# Reading a nanobody interface with a RelE/ParE toxin

The target, a type II toxin-antitoxin RelE/ParE family toxin from Bacillota: MKSKSSKDARIQYNQILFYIDLLAKNGTNLPVNITKHLEEDIWELRPGNNRVFYFYYDESQYVLLHHFRKKSQKTPNREIARAKAERDDYIRQKEAEQ

The starting binder, a nanobody: EVQLQASGGGLVQAGGSLRLSCAASGSISSRYIMAWYRQSPGKERELVAKSFGDNTDYADSVKGRFTISNDAAKNTVDLQMNSLKPEDTAVYYCNALRISSYGTVRPGGDVWGQGTQVTVSS

Folding the sequences together gives this model.
Amino acid sequence: MKSKSSKDARIQYNQILFYIDLLAKNGTNLPVNITKHLEEDIWELRPGNNRVFYFYYDESQYVLLHHFRKKSQKTPNREIARAKAERDDYIRQKEAEQ
Amino acid sequence: EVQLQASGGGLVQAGGSLRLSCAASGSISSRYIMAWYRQSPGKERELVAKSFGDNTDYADSVKGRFTISNDAAKNTVDLQMNSLKPEDTAVYYCNALRISSYGTVRPGGDVWGQGTQVTVSS
């Protein structure tokens, strides 16, 4: 029933959900071990060894971008660049819907 | 603008069972984090159980005794509470938070139901 990888995946998923819920309830007024500002308007949630990138759109909602599992101490620049591209795509899509 | 209404509380003897129900005014889907919290006098509100899609999670103090489930026919999220103990005595609250299909959440966008009292006598 419980393989180690299945149990680990469920634990990581639950940690991500818990931090998303904290963000919704508290905004960015949370300790740095839960969420951290990175560059420009890009932020990260820090559930365990996972990082979930997000930004605050149109003074109304947090937009969750992508997540990755950290393998080193630093968030790689390519992940931040990807998050910026995803933010830009989201904004472009929303402006086109106007 | 989902509104939640919790029911099913009451007085029960230790070892007994209760089923709490959280009725929603609008359709709740796999895009909602549904949760039950409880609060005892003098203590902070604590998470009891949550569900999102097929994923469920429980506080350690209730694992194996409580089960959270969705009832699509009644549009409710239920909490089956078995083997109740006096320390389970609390006001129970349900909570819903929508995550949109685009992966967005609104600050303060969760909704609380009114509490329902559960009292477990020894």
């Amino acid at each position: 029933m419980k393989s180690k990888s299945s149990k680990d995946a469920r634990i990581q998923y639950n940690q991500i959900l818990f931090y998303i819920d904290l963000l919704a309830k508290n905004g960015t007024n949370l300790p740095v071990n839960i969420t951290k500002h990175l560059e420009e308007d890009i932020w990260e949630l820090r559930p365990g060894n996972n990082r979930v990138f997000y930004f605050y759109y149109d003074e109304s909602q947090y937009v969750l971008l992508h997540h990755f599992r950290k393998k080193s101490q630093k968030t790689p620049n390519r992940e931040i660049a990807r998050a910026k591209a995803e933010r830009d795509d989201y904004i472009r899509q929303k402006e086109a819907e106007q | 603008e989902v509104q939640l209404q919790a029911s099913g509380g009451g007085l029960v003897q230790a070892g007994g069972s209760l089923r709490l129900s959280c009725a929603a005014s609008g359709s709740i889907s796999s895009r909602y984090i549904m949760a039950w919290y409880r609060q005892s006098p003098g203590k902070e509100r604590e998470l009891v159980a949550k569900s999102f899609g097929d994923n469920t999670d429980y506080a350690d103090s209730v694992k194996g005794r409580f089960t959270i489930s969705n009832d699509a026919a009644k549009n409710t999220v239920d909490l089956q509470m078995n083997s109740l103990k006096p320390e389970d005595t609390a006001v129970y609250y349900c909570n819903a938070l929508r995550i949109s299909s685009y992966g967005t959440v609104r600050p303060g966008g969760d909704v609380w139901g009114q509490g329902t009292q559960v009292t477990v006598s020894s």

The site comprised a target helix running through R10 to K25, strand residues Y56 and S60 to L64, and a second helix bearing Y90 and Q93. All structures and outcomes were computed, not measured. Each candidate was built on the baseline, the best design so far, and compared with it. Nanobody numbering is sequential along the chain.

## 1. N95->Y

The binder's N95, in CDR3, hydrogen-bonded to target K25. Against the target, N95->Y made for a far worse predicted binder. No reliable pose emerged; the ring probably could not fit where the small amide had.

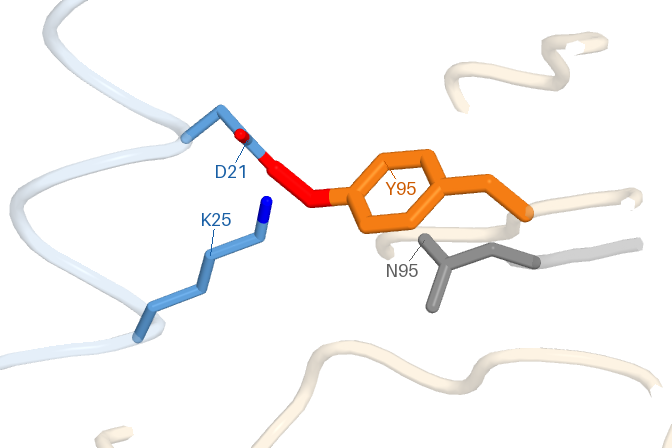
N95->Y beside target D21 and K25, with the old side chain gray, the new one orange and target residues blue. Dashes in these pictures mark polar contacts in a single prediction; the discussion ignores those that don't recur across predictions.

## 2. N55->Y

In CDR2, N55 lay against target Y13 and hydrogen-bonded to N14. Carrying N55->Y, the binder was essentially unchanged in predicted binding. Tyrosine packed on R10 and Y13, perhaps offsetting the lost hydrogen bond. The baseline stayed.

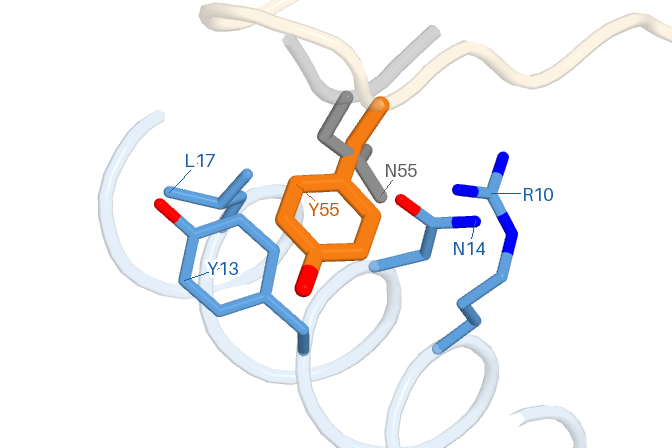
N55->Y with target R10, Y13, N14 and L17.

## 3. I33->S/R106->L/G108->M

I33 in CDR1 grazed target L17, while in CDR3, R106 brushed A24, S60 and Q61, and G108 made a backbone hydrogen bond with A24. The computed verdict was strongly detrimental. With three swaps and no trustworthy pose, blame could not be assigned.

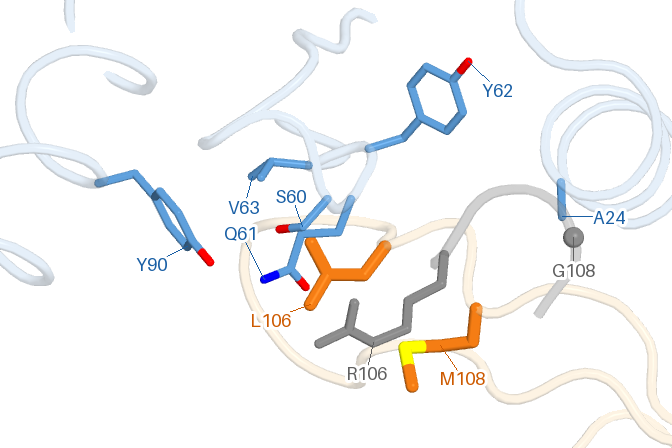
R106->L/G108->M overlaid on the baseline pose near target A24 and S60 to V63.

## 4. D110->E

CDR3's D110 packed against target K25 and formed a salt bridge with it. In the presence of D110->E, modelled binding appeared greatly diminished. The pose became uncertain although the charge was preserved, suggesting that side-chain length mattered here.

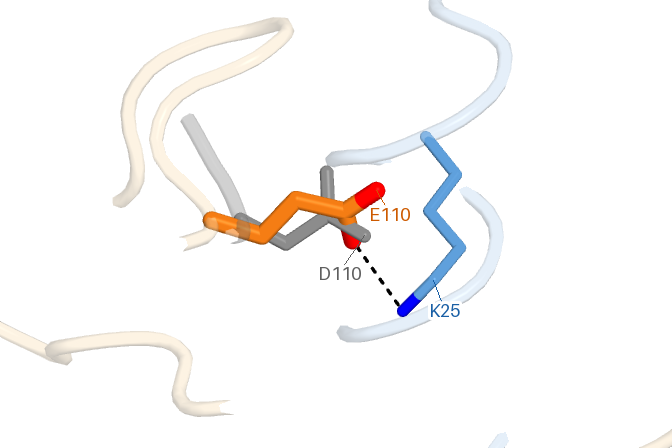
D110->E beside target K25.

## 5. Y102->R

Y102, in CDR3, only skimmed target L64, Y90, Q93, K94 and E97. On this prediction, Y102->R would make binding stronger. Arginine formed a salt bridge with E97, its long, charged side chain apparently suiting this polar helix face. The candidate became the baseline.

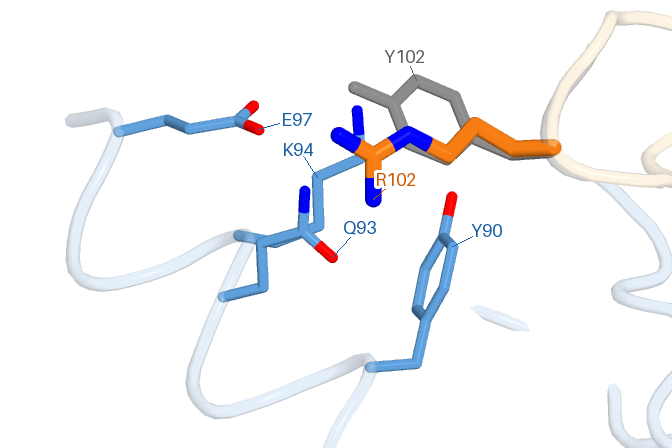
Y102->R with target Y90, Q93, K94 and E97.

## 6. K50->H/N55->M/P107->A

K50 in CDR2 lightly touched target L17, F18 and D21; N55 still engaged Y13 and N14; and P107 in CDR3 rested on Y56 and Y62. Together, the swaps made for a better predicted binder and were carried forward.

H50 hydrogen-bonded to N14, M55 packed on R10 and Y13, and A107 kept Y62 while gaining a backbone hydrogen bond with S60. Unlike proline, alanine has a backbone NH to donate. Elsewhere, binder I33 settled onto L17 and T104 stopped packing on Q61. This candidate alone could not apportion the credit.

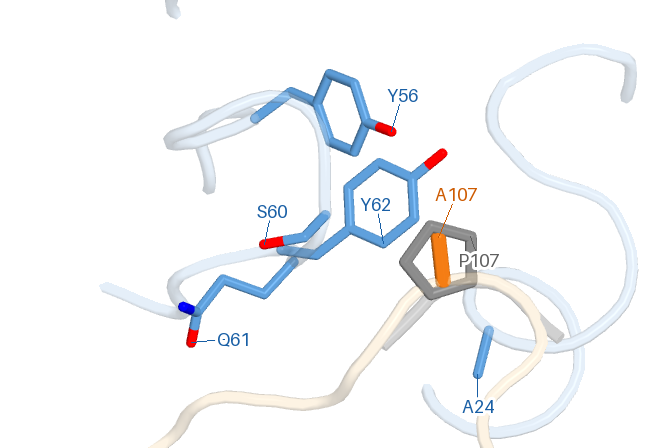
P107->A with target A24, Y56, S60, Q61 and Y62.

## 7. T104->L

CDR3's T104 hydrogen-bonded to target Q61 and packed on V63 and Y90. Carrying T104->L, the binder was severely impaired in predicted binding. No dependable pose was found, possibly because leucine was too large for the space.

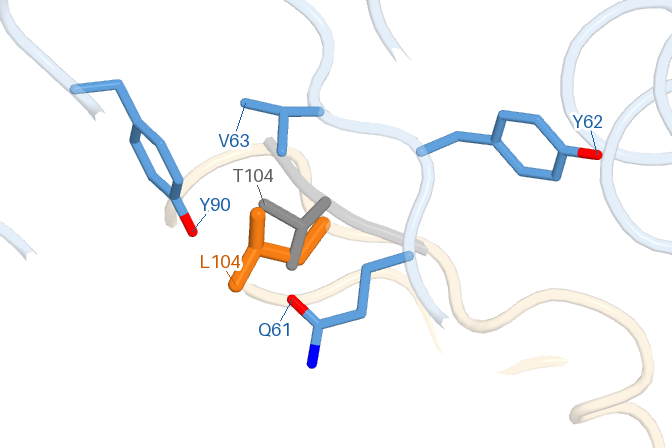
T104->L with target Q61, Y62, V63 and Y90.

## 8. H50->K

This swap restored lysine where the binder's H50 hydrogen-bonded to target N14. The computed verdict was detrimental, so histidine stayed. Lysine packed on F18 but lost the N14 bond, suggesting that H50 had contributed to the gain in candidate 6.

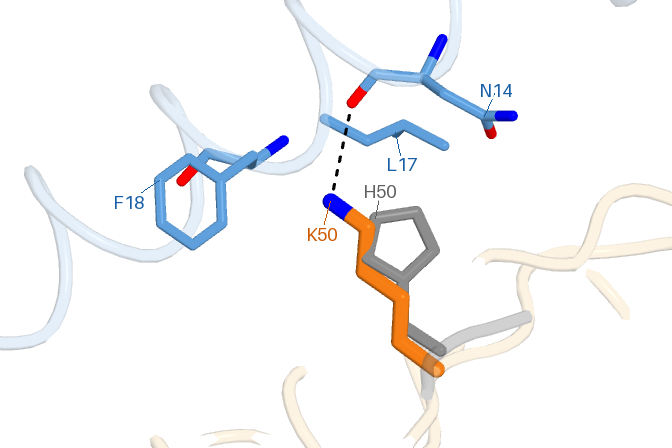
H50->K with target N14, L17 and F18.

## 9. L97->W/A107->G/D110->Y

Within CDR3, L97 packed on target D21 and A24, A107 engaged S60 and Y62, and D110 paired with K25. With these swaps, modelled binding appeared sharply diminished, and the pose was unreliable. Added bulk, a looser loop or the missing charge could each have been responsible.

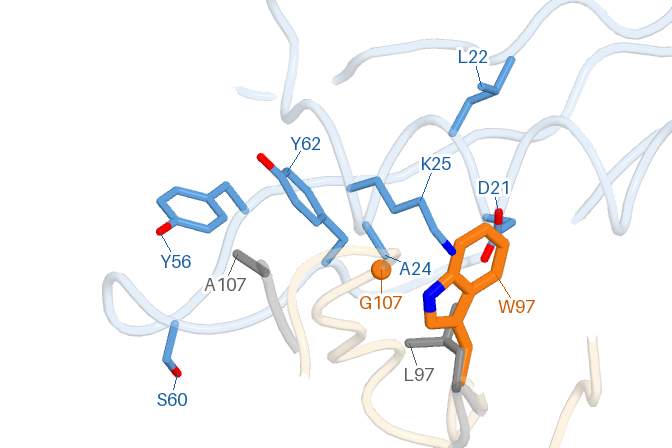
L97->W/A107->G overlaid on the baseline pose near target D21, A24, K25, S60 and Y62.

## 10. T104->V

The binder's T104 still bonded to target Q61 and touched V63 and Y90. On this prediction, T104->V would make binding much the same, and it was not kept. Valine packed on all three; binder I99 also gained contact with I20, while V105 lost A24. Since valine resembles threonine in shape but lacks its hydroxyl, size seemed more important than the hydrogen bond.

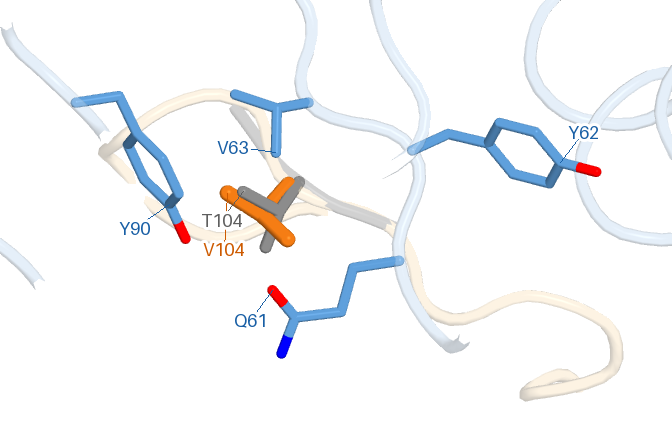
T104->V with target Q61, Y62, V63 and Y90.

## 11. F52->L/I99->G/R106->L

CDR2's F52 packed on target L17. In CDR3, I99 grazed L17 and I20, and R106 brushed A24, S60 and Q61. The combination made for a much worse predicted binder, with no credible pose. Smaller side chains may have removed support, but no swap was isolated.

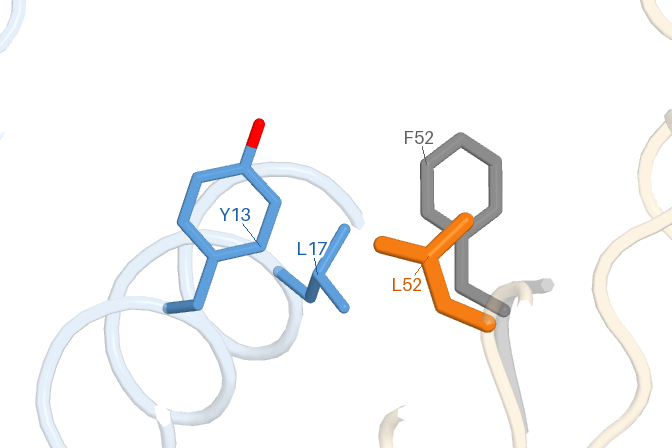
F52->L overlaid on the baseline pose near target Y13 and L17.

## 12. L97->F

The binder's L97 sat against D21 and A24 on the target helix. Carrying L97->F, the binder was heavily impaired in predicted binding and could not be placed with confidence. A rigid ring probably crowded the helix, as tryptophan may have in candidate 9.

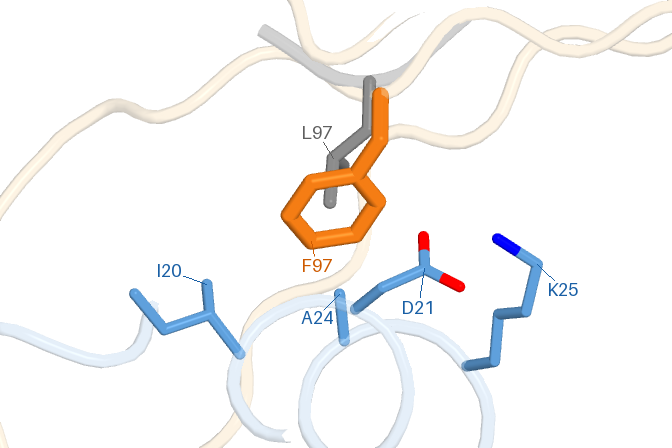
L97->F overlaid on the baseline pose near target I20, D21, A24 and K25.

## 13. I33->L

By now, I33 in CDR1 packed on target L17. The computed verdict on I33->L was beneficial, giving a new baseline. Leucine packed on D21 instead, and binder H50 added packing against N14. Moving the side chain's branch outward perhaps improved the fit along the helix.

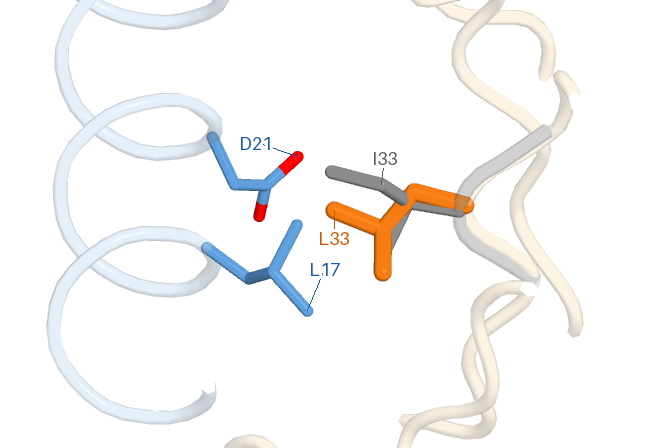
I33->L with target L17 and D21.

## 14. R106->Y

CDR3's R106 made only glancing contact with target A24, S60 and Q61. In the presence of R106->Y, modelled binding appeared largely unaffected, so arginine stayed. Tyrosine packed on S60 and Q61, but these contacts evidently added little.

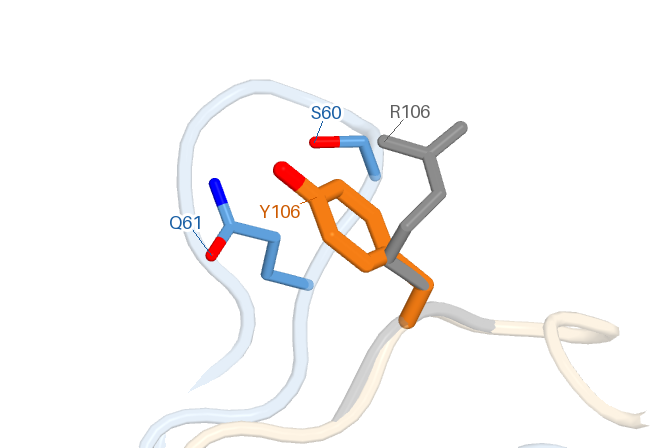
R106->Y with target S60 and Q61.

## 15. T104->S

In this baseline, binder T104 packed on target V63 and Y90 without bonding to Q61. On this prediction, T104->S would make little difference to binding, and threonine remained. Serine hydrogen-bonded to Q61 and kept V63 but lost Y90, again consistent with a position accepting small residues, polar or not.

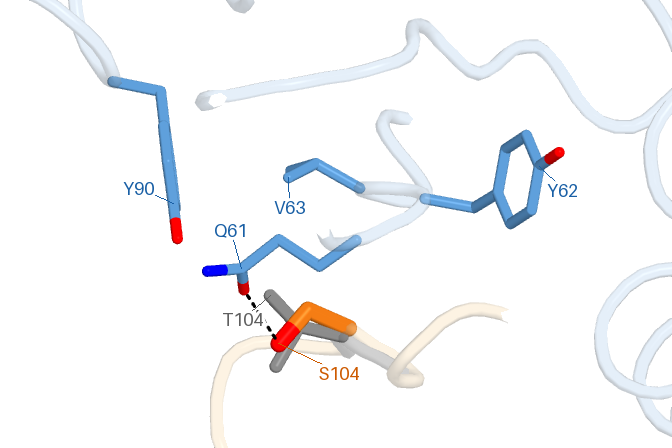
T104->S with target Q61, Y62, V63 and Y90.

## 16. G108->L

The binder's G108 shared a backbone hydrogen bond with target A24. G108->L made for a far worse predicted binder. The pose shifted, and leucine packed on Q61 with the A24 bond gone. Binder L33 moved from D21 to L17, H50 left N14 for F18, and D57 also met F18. The original arrangement probably had no room for a large side chain, which would fit methionine in candidate 3 too.

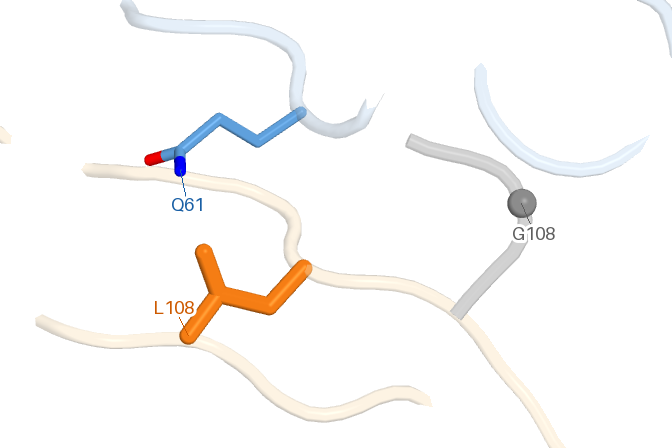
G108->L near target Q61, with the two binders superimposed.

## 17. G103->F/V105->L/D110->Y

In CDR3, G103 and V105 formed backbone hydrogen bonds with target L64 and Y62, respectively. V105 also packed on I20, A24 and Y62, and D110 paired with K25. Carrying these swaps, the binder was greatly impaired in predicted binding. No convincing pose remained; disturbed strand pairing or the lost salt bridge might explain it, but their effects could not be separated.

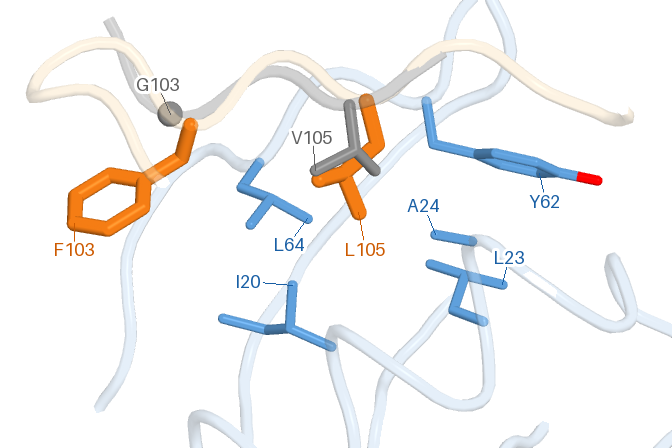
G103->F/V105->L with target I20, L23, A24, Y62 and L64.

## The final design and what the target wants

Candidate 13 was the overall best, with a confidently modelled interface and far better predicted binding than the start. It carried I33->L/K50->H/N55->M/Y102->R/P107->A.

Its sequence: EVQLQASGGGLVQAGGSLRLSCAASGSISSRYLMAWYRQSPGKERELVAHSFGDMTDYADSVKGRFTISNDAAKNTVDLQMNSLKPEDTAVYYCNALRISSRGTVRAGGDVWGQGTQVTVSS

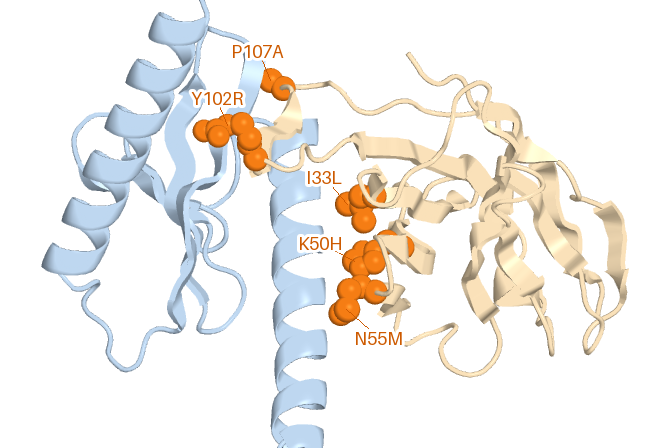
The final complex, with the target pale blue, the binder pale orange and changed side chains as orange spheres.

The predictions favored a CDR3 lying backbone to backbone with the target, binder G103, V105, A107 and G108 bonding to L64, Y62, S60 and A24, respectively. Compact side chains suited this stretch: threonine, valine or serine at 104, valine at 105 against I20, A24 and Y62, and glycine at 108. Arginine was preferred to tyrosine at 102, although in the final model it hydrogen-bonded to Q93 rather than pairing with E97.

Around target K25, they favored the binder's short polar N95 and acidic D110, with framework Y37 and W112 packing alongside. Further along that helix, they favored leucines at 97 and 33 against A24 and D21, and histidine at 50 for N14. Binder F52 covered Y13 and L17, while position 55 tolerated larger residues reaching R10.

The predictions argued against aromatic rings at 95 or 97, leucine at 104 or 108, lysine at 50, and even one extra methylene at 110.